# Substitutions in a minibinder against a DUF4351 protein

The site on this DUF4351 domain-containing protein from Cyanophyceae posed a mixed chemical problem. Its helices presented aliphatic and aromatic side chains interspersed with amides, acids and arginines, so a binder had to cover nonpolar surface without depriving the neighboring polar groups of partners.

Target sequence: MSSLYFQAELSTILPQQQEGVMEIVTSWMEQGMRQATVSLVQRLLNRRCGGISPELDLAVQQLSTPQLEELSEALLDFTSEADLVAWLNERTEG

Starting binder, 65 residues in three helices: MSREELEREARKVLRRILRMIEEEPDPENSPRIREMMYLYFYLIYLIENGKIRLASAALEVLKEI

The two are predicted to dock like this:
Amino acid sequence: MSSLYFQAELSTILPQQQEGVMEIVTSWMEQGMRQATVSLVQRLLNRRCGGISPELDLAVQQLSTPQLEELSEALLDFTSEADLVAWLNERTEG
Amino acid sequence: MSREELEREARKVLRRILRMIEEEPDPENSPRIREMMYLYFYLIYLIENGKIRLASAALEVLKEI
Repeated sequence: MSSLYFQAELSTILPQQQEGVMEIVTSWMEQGMRQATVSLVQRLLNRRCGGISPELDLAVQQLSTPQLEELSEALLDFTSEADLVAWLNERTEG
Repeated sequence: MSREELEREARKVLRRILRMIEEEPDPENSPRIREMMYLYFYLIYLIENGKIRLASAALEVLKEI
């Protein structure tokens, strides 16, 4: 965990709230890296594909963490929702 | 972007998030602030693991939230 910058900035900006904010952030971090990965993928797909259908969004949310990480790198080259569909179909042997 | 530039930009984003927490009456129950903190720590993870292209994309997402 790269706490060097976080604690330094927290002590500067919110010195009187430091313990309370650390408790909140620690709780959020325990919810984990998966939530962060899902959030990033969803936002990047919106930017690159102009949004995606609810059905595709649900499918993305059901991917394993390794699959989400793989998707996060692949989507940097997506230009449309069809690219997501093609990517997902390649992962479902069909 | 270089790793050093990403680290500098990530610190600016952190400062923005901390100021949002200061201004928010109930930051623990703010989905937006929570999401921004999630993305900030993921951005740091990406930088540390050398995923520079994805880290740059994550930074742009954070700047727009």

All structures and outcomes here were computed, and none was confirmed by experiment. A script chose the substitutions, and each variant was built on the incumbent, the best design so far, and compared with it.

## E60S

As a result of E60S, predicted affinity was neither gained nor lost. Binder Glu60, on helix 3, had only grazed target Arg47, whereas serine hydrogen-bonded to it through both side chain and backbone. The new bonds brought no evident advantage, and the starting design remained the incumbent.

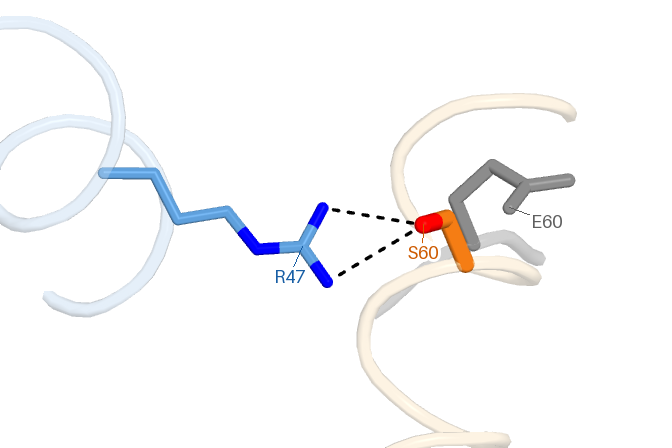
E60S beside target Arg47, with the old side chain gray, the new one orange and target residues blue. In every panel, a dashed line is a polar contact in that particular model; the text follows the consensus of the predictions, so the two can differ.

## R11Y

What R11Y produced was essentially unaltered binding in the model. On helix 1, binder Arg11 had packed against target Tyr5 and formed a salt bridge with target Glu9. Tyrosine lay against Glu9 and hydrogen-bonded to it, perhaps compensating for the lost ion pair. Arginine was kept.

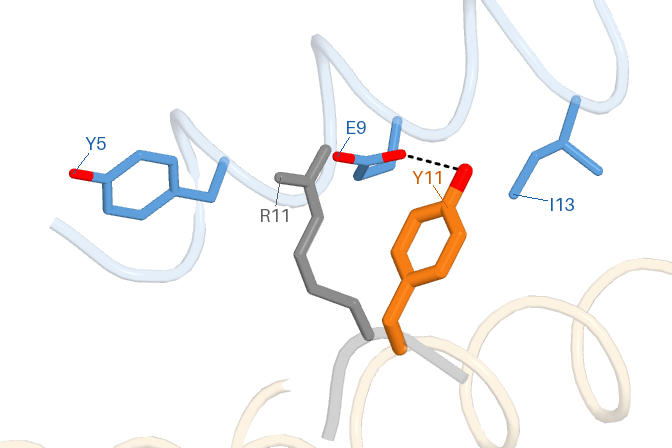
R11Y with target Tyr5, Glu9 and Ile13.

## E22M+E35R+E48R+I65V

Predicted affinity for E22M+E35R+E48R+I65V was severely compromised. Binder Glu22 had touched target Leu14, binder Glu48 had hydrogen-bonded to target Ser2, and binder Glu35 and Ile65 had both met target Arg43, the glutamate through a salt bridge. The variant could not be placed reliably and was dropped. Repulsion between the new Arg35 and target Arg43 was a plausible cause, but was not isolated.

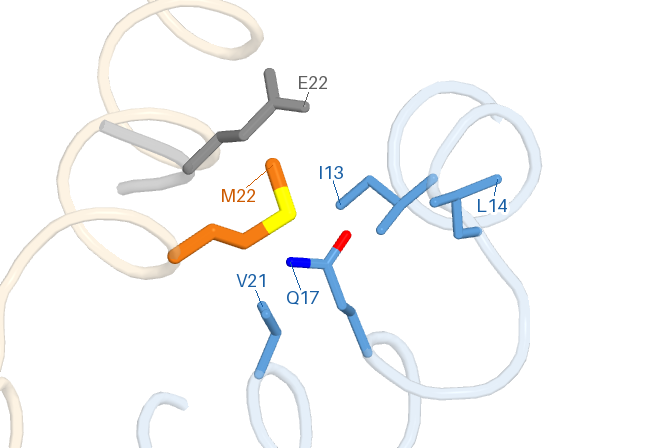
E22M with target Ile13, Leu14, Gln17 and Val21.

## E7N+R15S+E35R+F41K

The E7N+R15S+E35R+F41K variant was predicted to perform worse than the incumbent. Binder Glu7 had made little contact, but binder Arg15 and Glu35 had formed salt bridges with target Glu9 and Arg43, respectively. Binder Phe41 had rested among target Phe6, Val25 and Met29. Losing ion pairs or putting a charge in that nonpolar patch could each have hurt, though no dependable structure emerged to distinguish them. The set was discarded.

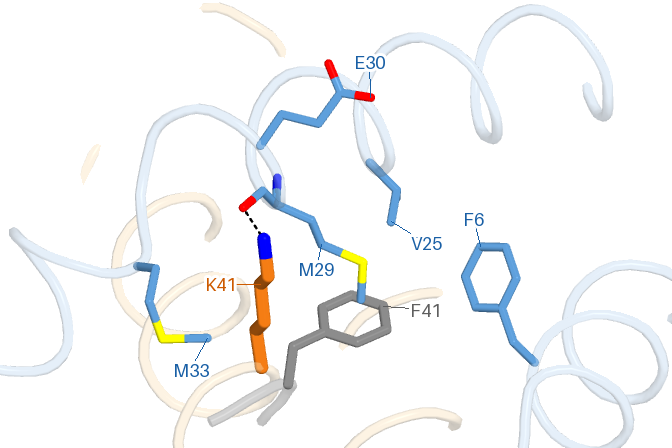
F41K with target Phe6, Val25, Met29, Glu30 and Met33.

## R11N

With R11N, modelled affinity neither rose nor fell appreciably. The short asparagine only brushed target Tyr5 and Glu9, giving up the packing and salt bridge of binder Arg11. That bridge therefore looked dispensable, possibly because binder Arg15 also paired with target Glu9. The incumbent stood.

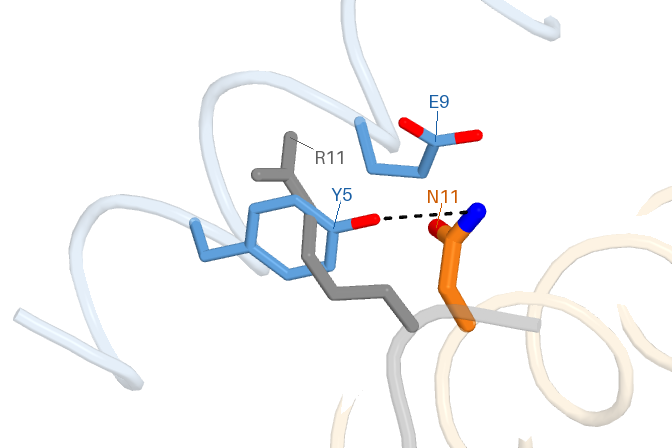
R11N with target Tyr5 and Glu9.

## V61L

V61L produced weaker predicted binding. On helix 3, binder Val61 had nestled among target Leu40, Arg43, Leu44 and Arg47. Leucine lost the contact with Leu40 despite being larger, which suggested that shape mattered here as well as hydrophobicity. Valine stayed.

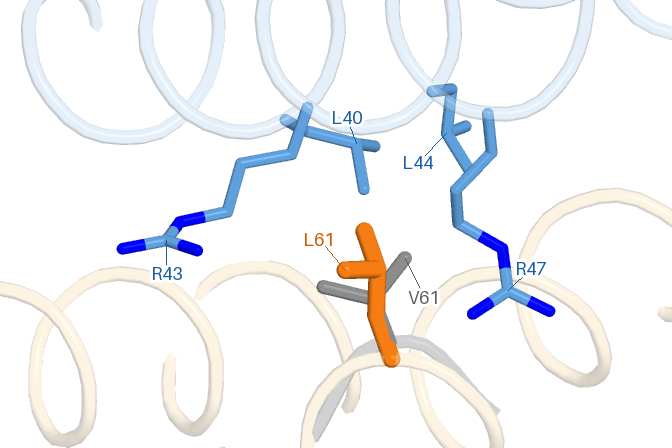
V61L with target Leu40, Arg43, Leu44 and Arg47.

## R11I

Computed affinity for R11I was about unaltered. Isoleucine packed against target Tyr5 and Glu9 but could not reproduce the salt bridge of binder Arg11. Aromatic, amide and aliphatic replacements had now all been tolerated at this position, and none was adopted.

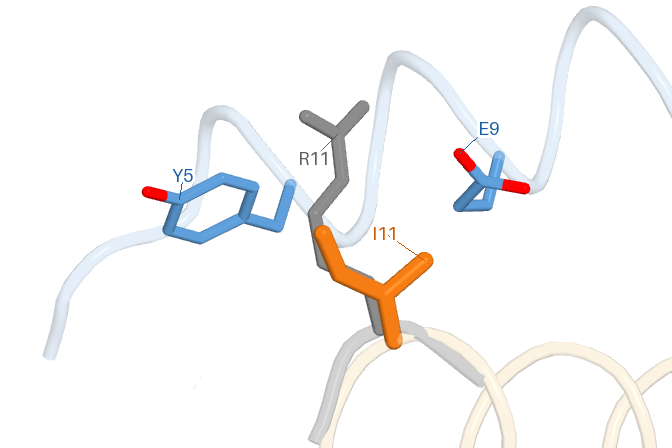
R11I with target Tyr5 and Glu9.

## R15Y+E35D+M37G+E60D

The R15Y+E35D+M37G+E60D variant performed on par with the incumbent in the prediction. Binder Tyr15 kept contact with target Ile13 but lost the salt bridge to target Glu9. Binder Asp35 still paired with target Arg43, without the hydrogen bond to target Ser39, and binder position 60 remained marginal.

Glycine removed most of the packing of binder Met37 against target Phe6, Val25 and Trp28. Meanwhile, binder Ile21 gained contact with target Ile24 and Trp28, which may have offset the loss. The set was not carried forward.

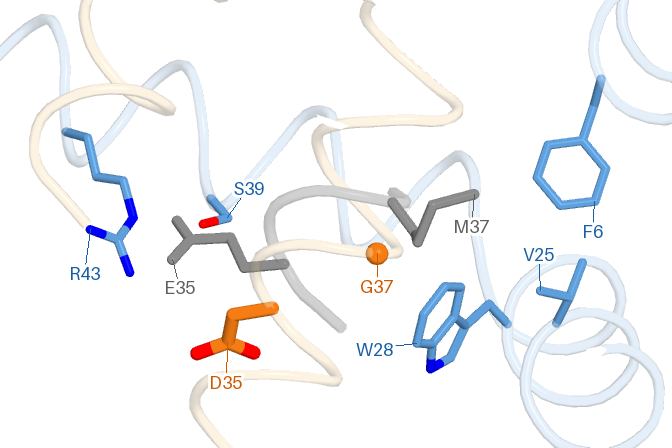
E35D and M37G with target Phe6, Val25, Trp28, Ser39 and Arg43.

## I21M

As a result of I21M, predicted affinity was gained. Binder Ile21, on helix 1, had touched target Leu14 and Val21. Methionine gave up Leu14, kept Val21 and extended to target Ile24, Val25 and Trp28. Its longer, unbranched chain probably followed this nonpolar helical face better than isoleucine could. Nearby, binder Glu22 gained hydrogen bonds with target Gln17 and the backbone of target Leu14. This variant became the incumbent.

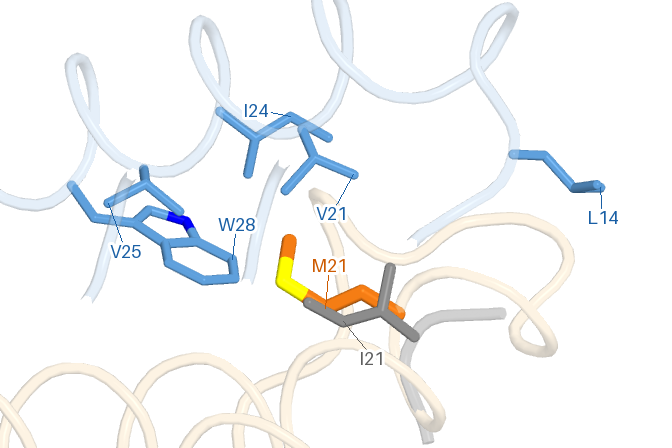
I21M with target Leu14, Val21, Ile24, Val25 and Trp28.

## R15E+I33V+E48D+R53Y

What R15E+I33V+E48D+R53Y produced was far weaker predicted binding. Binder Arg15 and Arg53 had formed salt bridges with target Glu9 and Asp77, respectively, while binder Ile33 had touched target Trp28 and binder Glu48 had hydrogen-bonded to target Ser2. Removing both arginines and placing an acid near Glu9 may have spoiled the charge match. The variant's placement was too uncertain to check this, and it was rejected.

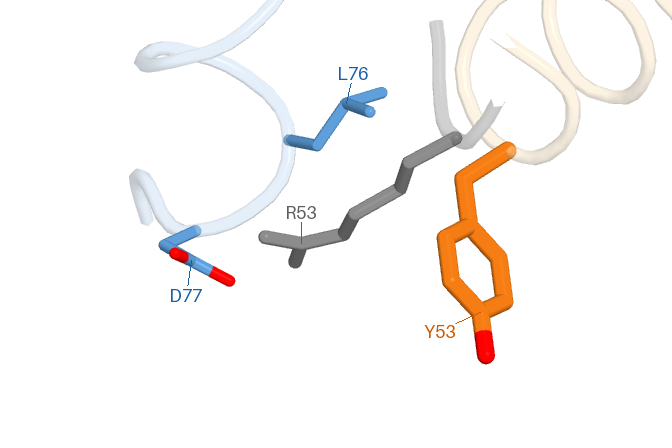
R53Y with target Leu76 and Asp77.

## V61T

Expected affinity for V61T was compromised. Threonine retained target Leu40 and Arg43 but lost the contacts that binder Val61 had made with target Leu44 and Arg47. It resembles valine in shape, with a hydroxyl replacing a methyl, so polarity was the likely cost. Together with V61L, this pointed to a site suited to a compact, nonpolar side chain, and valine was retained.

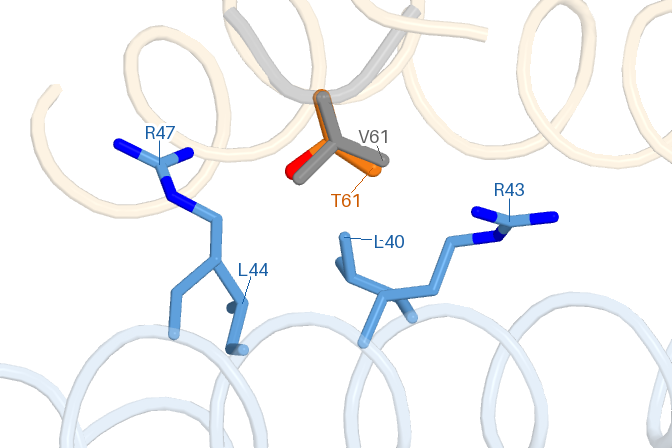
V61T with target Leu40, Arg43, Leu44 and Arg47.

## Y45H

The Y45H variant was modelled as roughly level with the incumbent. Binder Tyr45, on helix 2, had only skimmed target Glu69, and histidine found no consistent partner. There was apparently little to lose here, and tyrosine stayed.

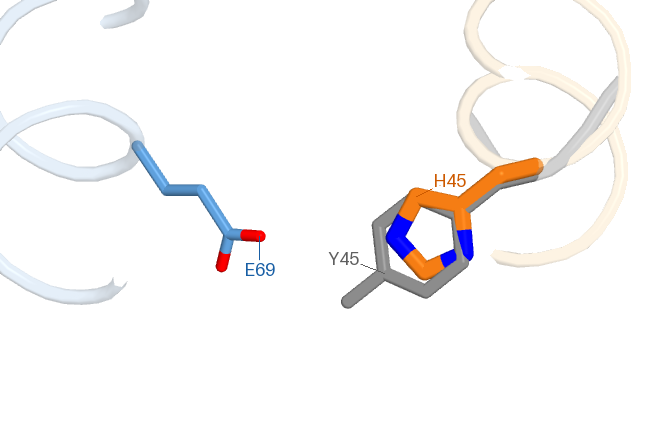
Y45H with target Glu69.

## E28Q

E28Q brought neither gain nor loss in predicted affinity. Binder Glu28, in the loop after helix 1, had leaned on target Ile24, and glutamine did the same. The contact did not appear to need a charge, and the incumbent was unchanged.

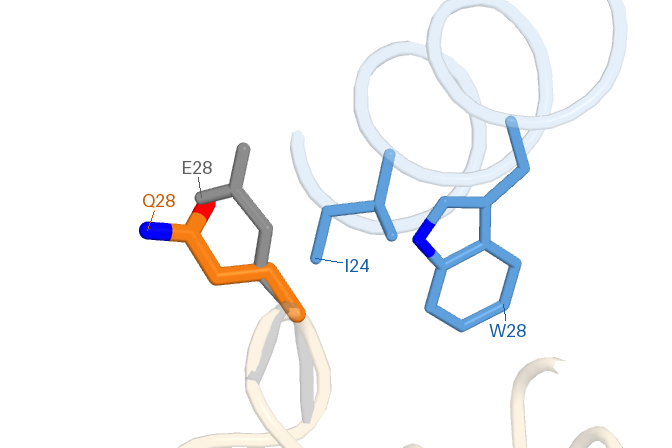
E28Q with target Ile24 and Trp28.

## Y38Q

Y38Q produced much tighter predicted binding. On helix 2, binder Tyr38 had packed against target Trp28, Met29, Gln35 and Ala36 and hydrogen-bonded to the Trp28 backbone. Glutamine preserved that bond and the Met29 contact while adding hydrogen bonds to target Gln31 and Gln35. A flexible amide, able both to donate and to accept, seemingly suited this polar stretch better than a bulky ring. The new incumbent carried I21M+Y38Q.

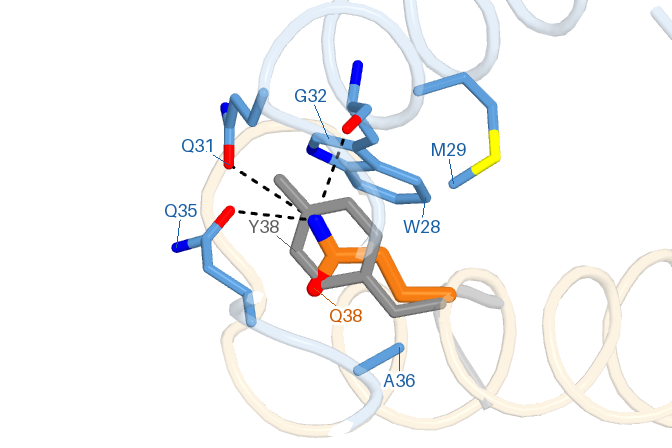
Y38Q with target Trp28, Met29, Gln31, Gly32, Gln35 and Ala36.

## E7Q+L14A+Y45H+L54I

Modelled affinity for E7Q+L14A+Y45H+L54I was reduced. Binder Leu14 had covered target Tyr5, Phe6 and Glu9, whereas alanine scarcely reached Phe6, and binder Gln7 lost the glutamate's contact with target Tyr5. Binder His45 was peripheral, and binder Ile54 kept the leucine's partners, target Leu40, Ser72 and Leu76. Thinner packing along helix 1 was the likeliest explanation, though no single substitution could be blamed. None was kept.

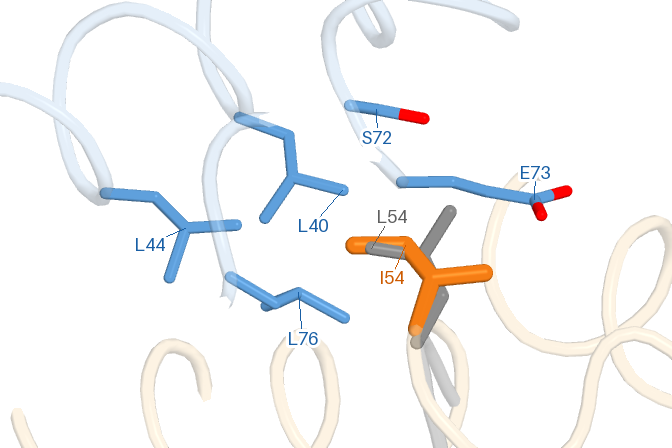
L54I with target Leu40, Leu44, Ser72, Glu73 and Leu76.

## F41N+Y42L+I44S+E64D

The F41N+Y42L+I44S+E64D variant was predicted to perform better than the incumbent. Binder Phe41 had contacted target Met1, Ser3, Phe6, Val25 and Met29, of which asparagine kept only Met29. Binder Leu42 held the tyrosine's contacts with target Met33, Ala36 and Leu40 but lost Thr37. Binder Asp64 preserved the salt bridge to target Arg47.

The new contacts clustered at the target's N-terminal loop, which binder Ile44 had hardly reached. Serine lay against target Ser3 and Leu4 and hydrogen-bonded to the Leu4 backbone. Binder Tyr40 also bonded to that backbone, and binder Ile47 and Glu48 packed against the same leucine. Smaller side chains on helix 2 may have made room for the loop to settle. The gain belonged to the set as a whole, which entered the incumbent.

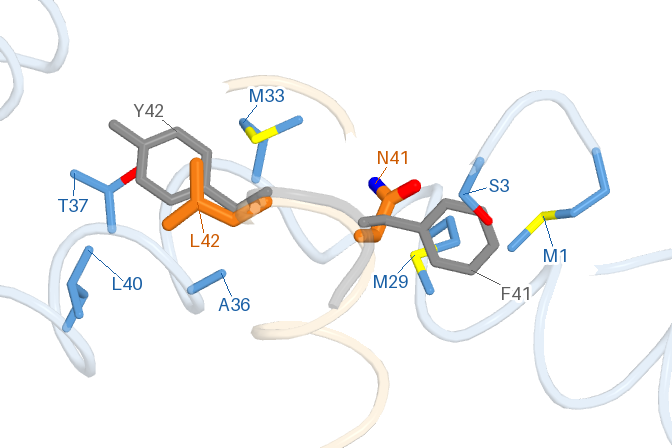
Y42L and F41N with target Met1, Ser3, Met29, Met33, Ala36, Thr37 and Leu40.

## L14F

As a result of L14F, predicted affinity fell. Phenylalanine kept the contacts of binder Leu14 with target Phe6 and Glu9 but lost target Tyr5. Binder Ser44 also lost its packing against target Ser3 and its hydrogen bond to target Leu4, suggesting that the larger ring disturbed the N-terminal loop. Leucine was retained.

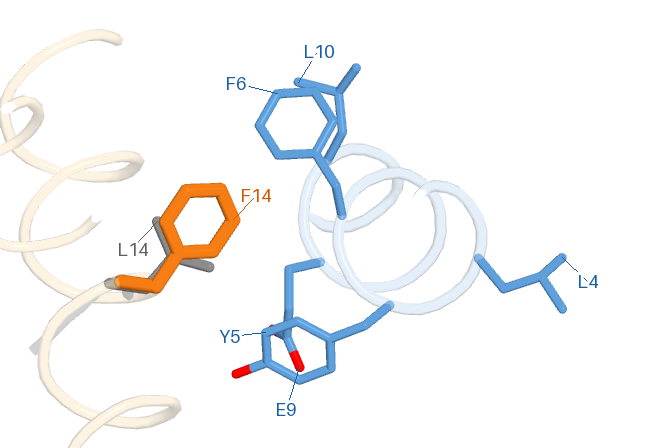
L14F with target Leu4, Tyr5, Phe6, Glu9 and Leu10.

## I21M+Y38Q+F41N+Y42L+I44S+E64D

The best design overall carried I21M+Y38Q+F41N+Y42L+I44S+E64D. It was predicted to bind far better than the starting design, and its interface was modelled with confidence.

Final sequence: MSREELEREARKVLRRILRMMEEEPDPENSPRIREMMQLYNLLSYLIENGKIRLASAALEVLKDI

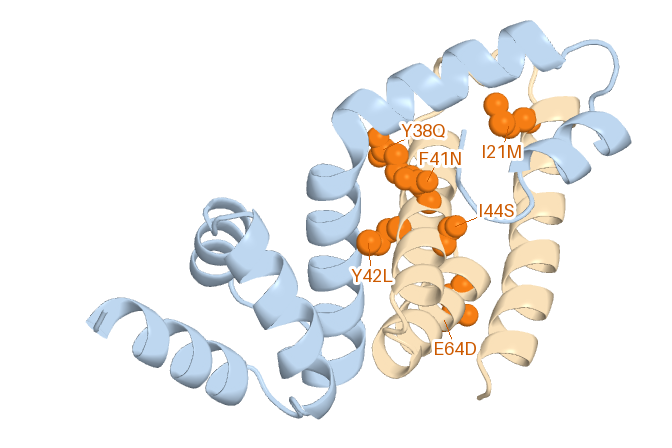
The whole final complex, with the target pale blue, the binder pale orange and side chains that differ from the start as orange spheres.

## What the predictions favored

The predictions favored nonpolar side chains fitted closely to each patch. On the binder, this meant a long, flexible methionine at 21 reaching target Val21 and Trp28, leucine at 14 against target Tyr5 and Phe6, and compact valine at 61 against target Leu40 and Leu44. Binder Leu18, Leu39 and Leu54 added packing but were never tested alone.

On binder helix 2, the clearest preference was for glutamine at 38, hydrogen-bonding to target Gln35 and the backbone of target Trp28. The smaller binder residues Asn41, Leu42 and Ser44 were favored as a group with Asp64, alongside new contacts to target Leu4. Binder positions 11, 28, 45 and 60 tolerated the single substitutions tried.

Salt bridges joined binder Arg15, Glu35, Arg53 and Asp64 to target Glu9, Arg43, Asp77 and Arg47, respectively. Not every bridge appeared essential, but every set that reversed a charge at binder position 15 or 35 fared worse. The predictions argued for caution with those reversals and with alanine at binder position 14, and more directly against phenylalanine at 14 and leucine or threonine at 61.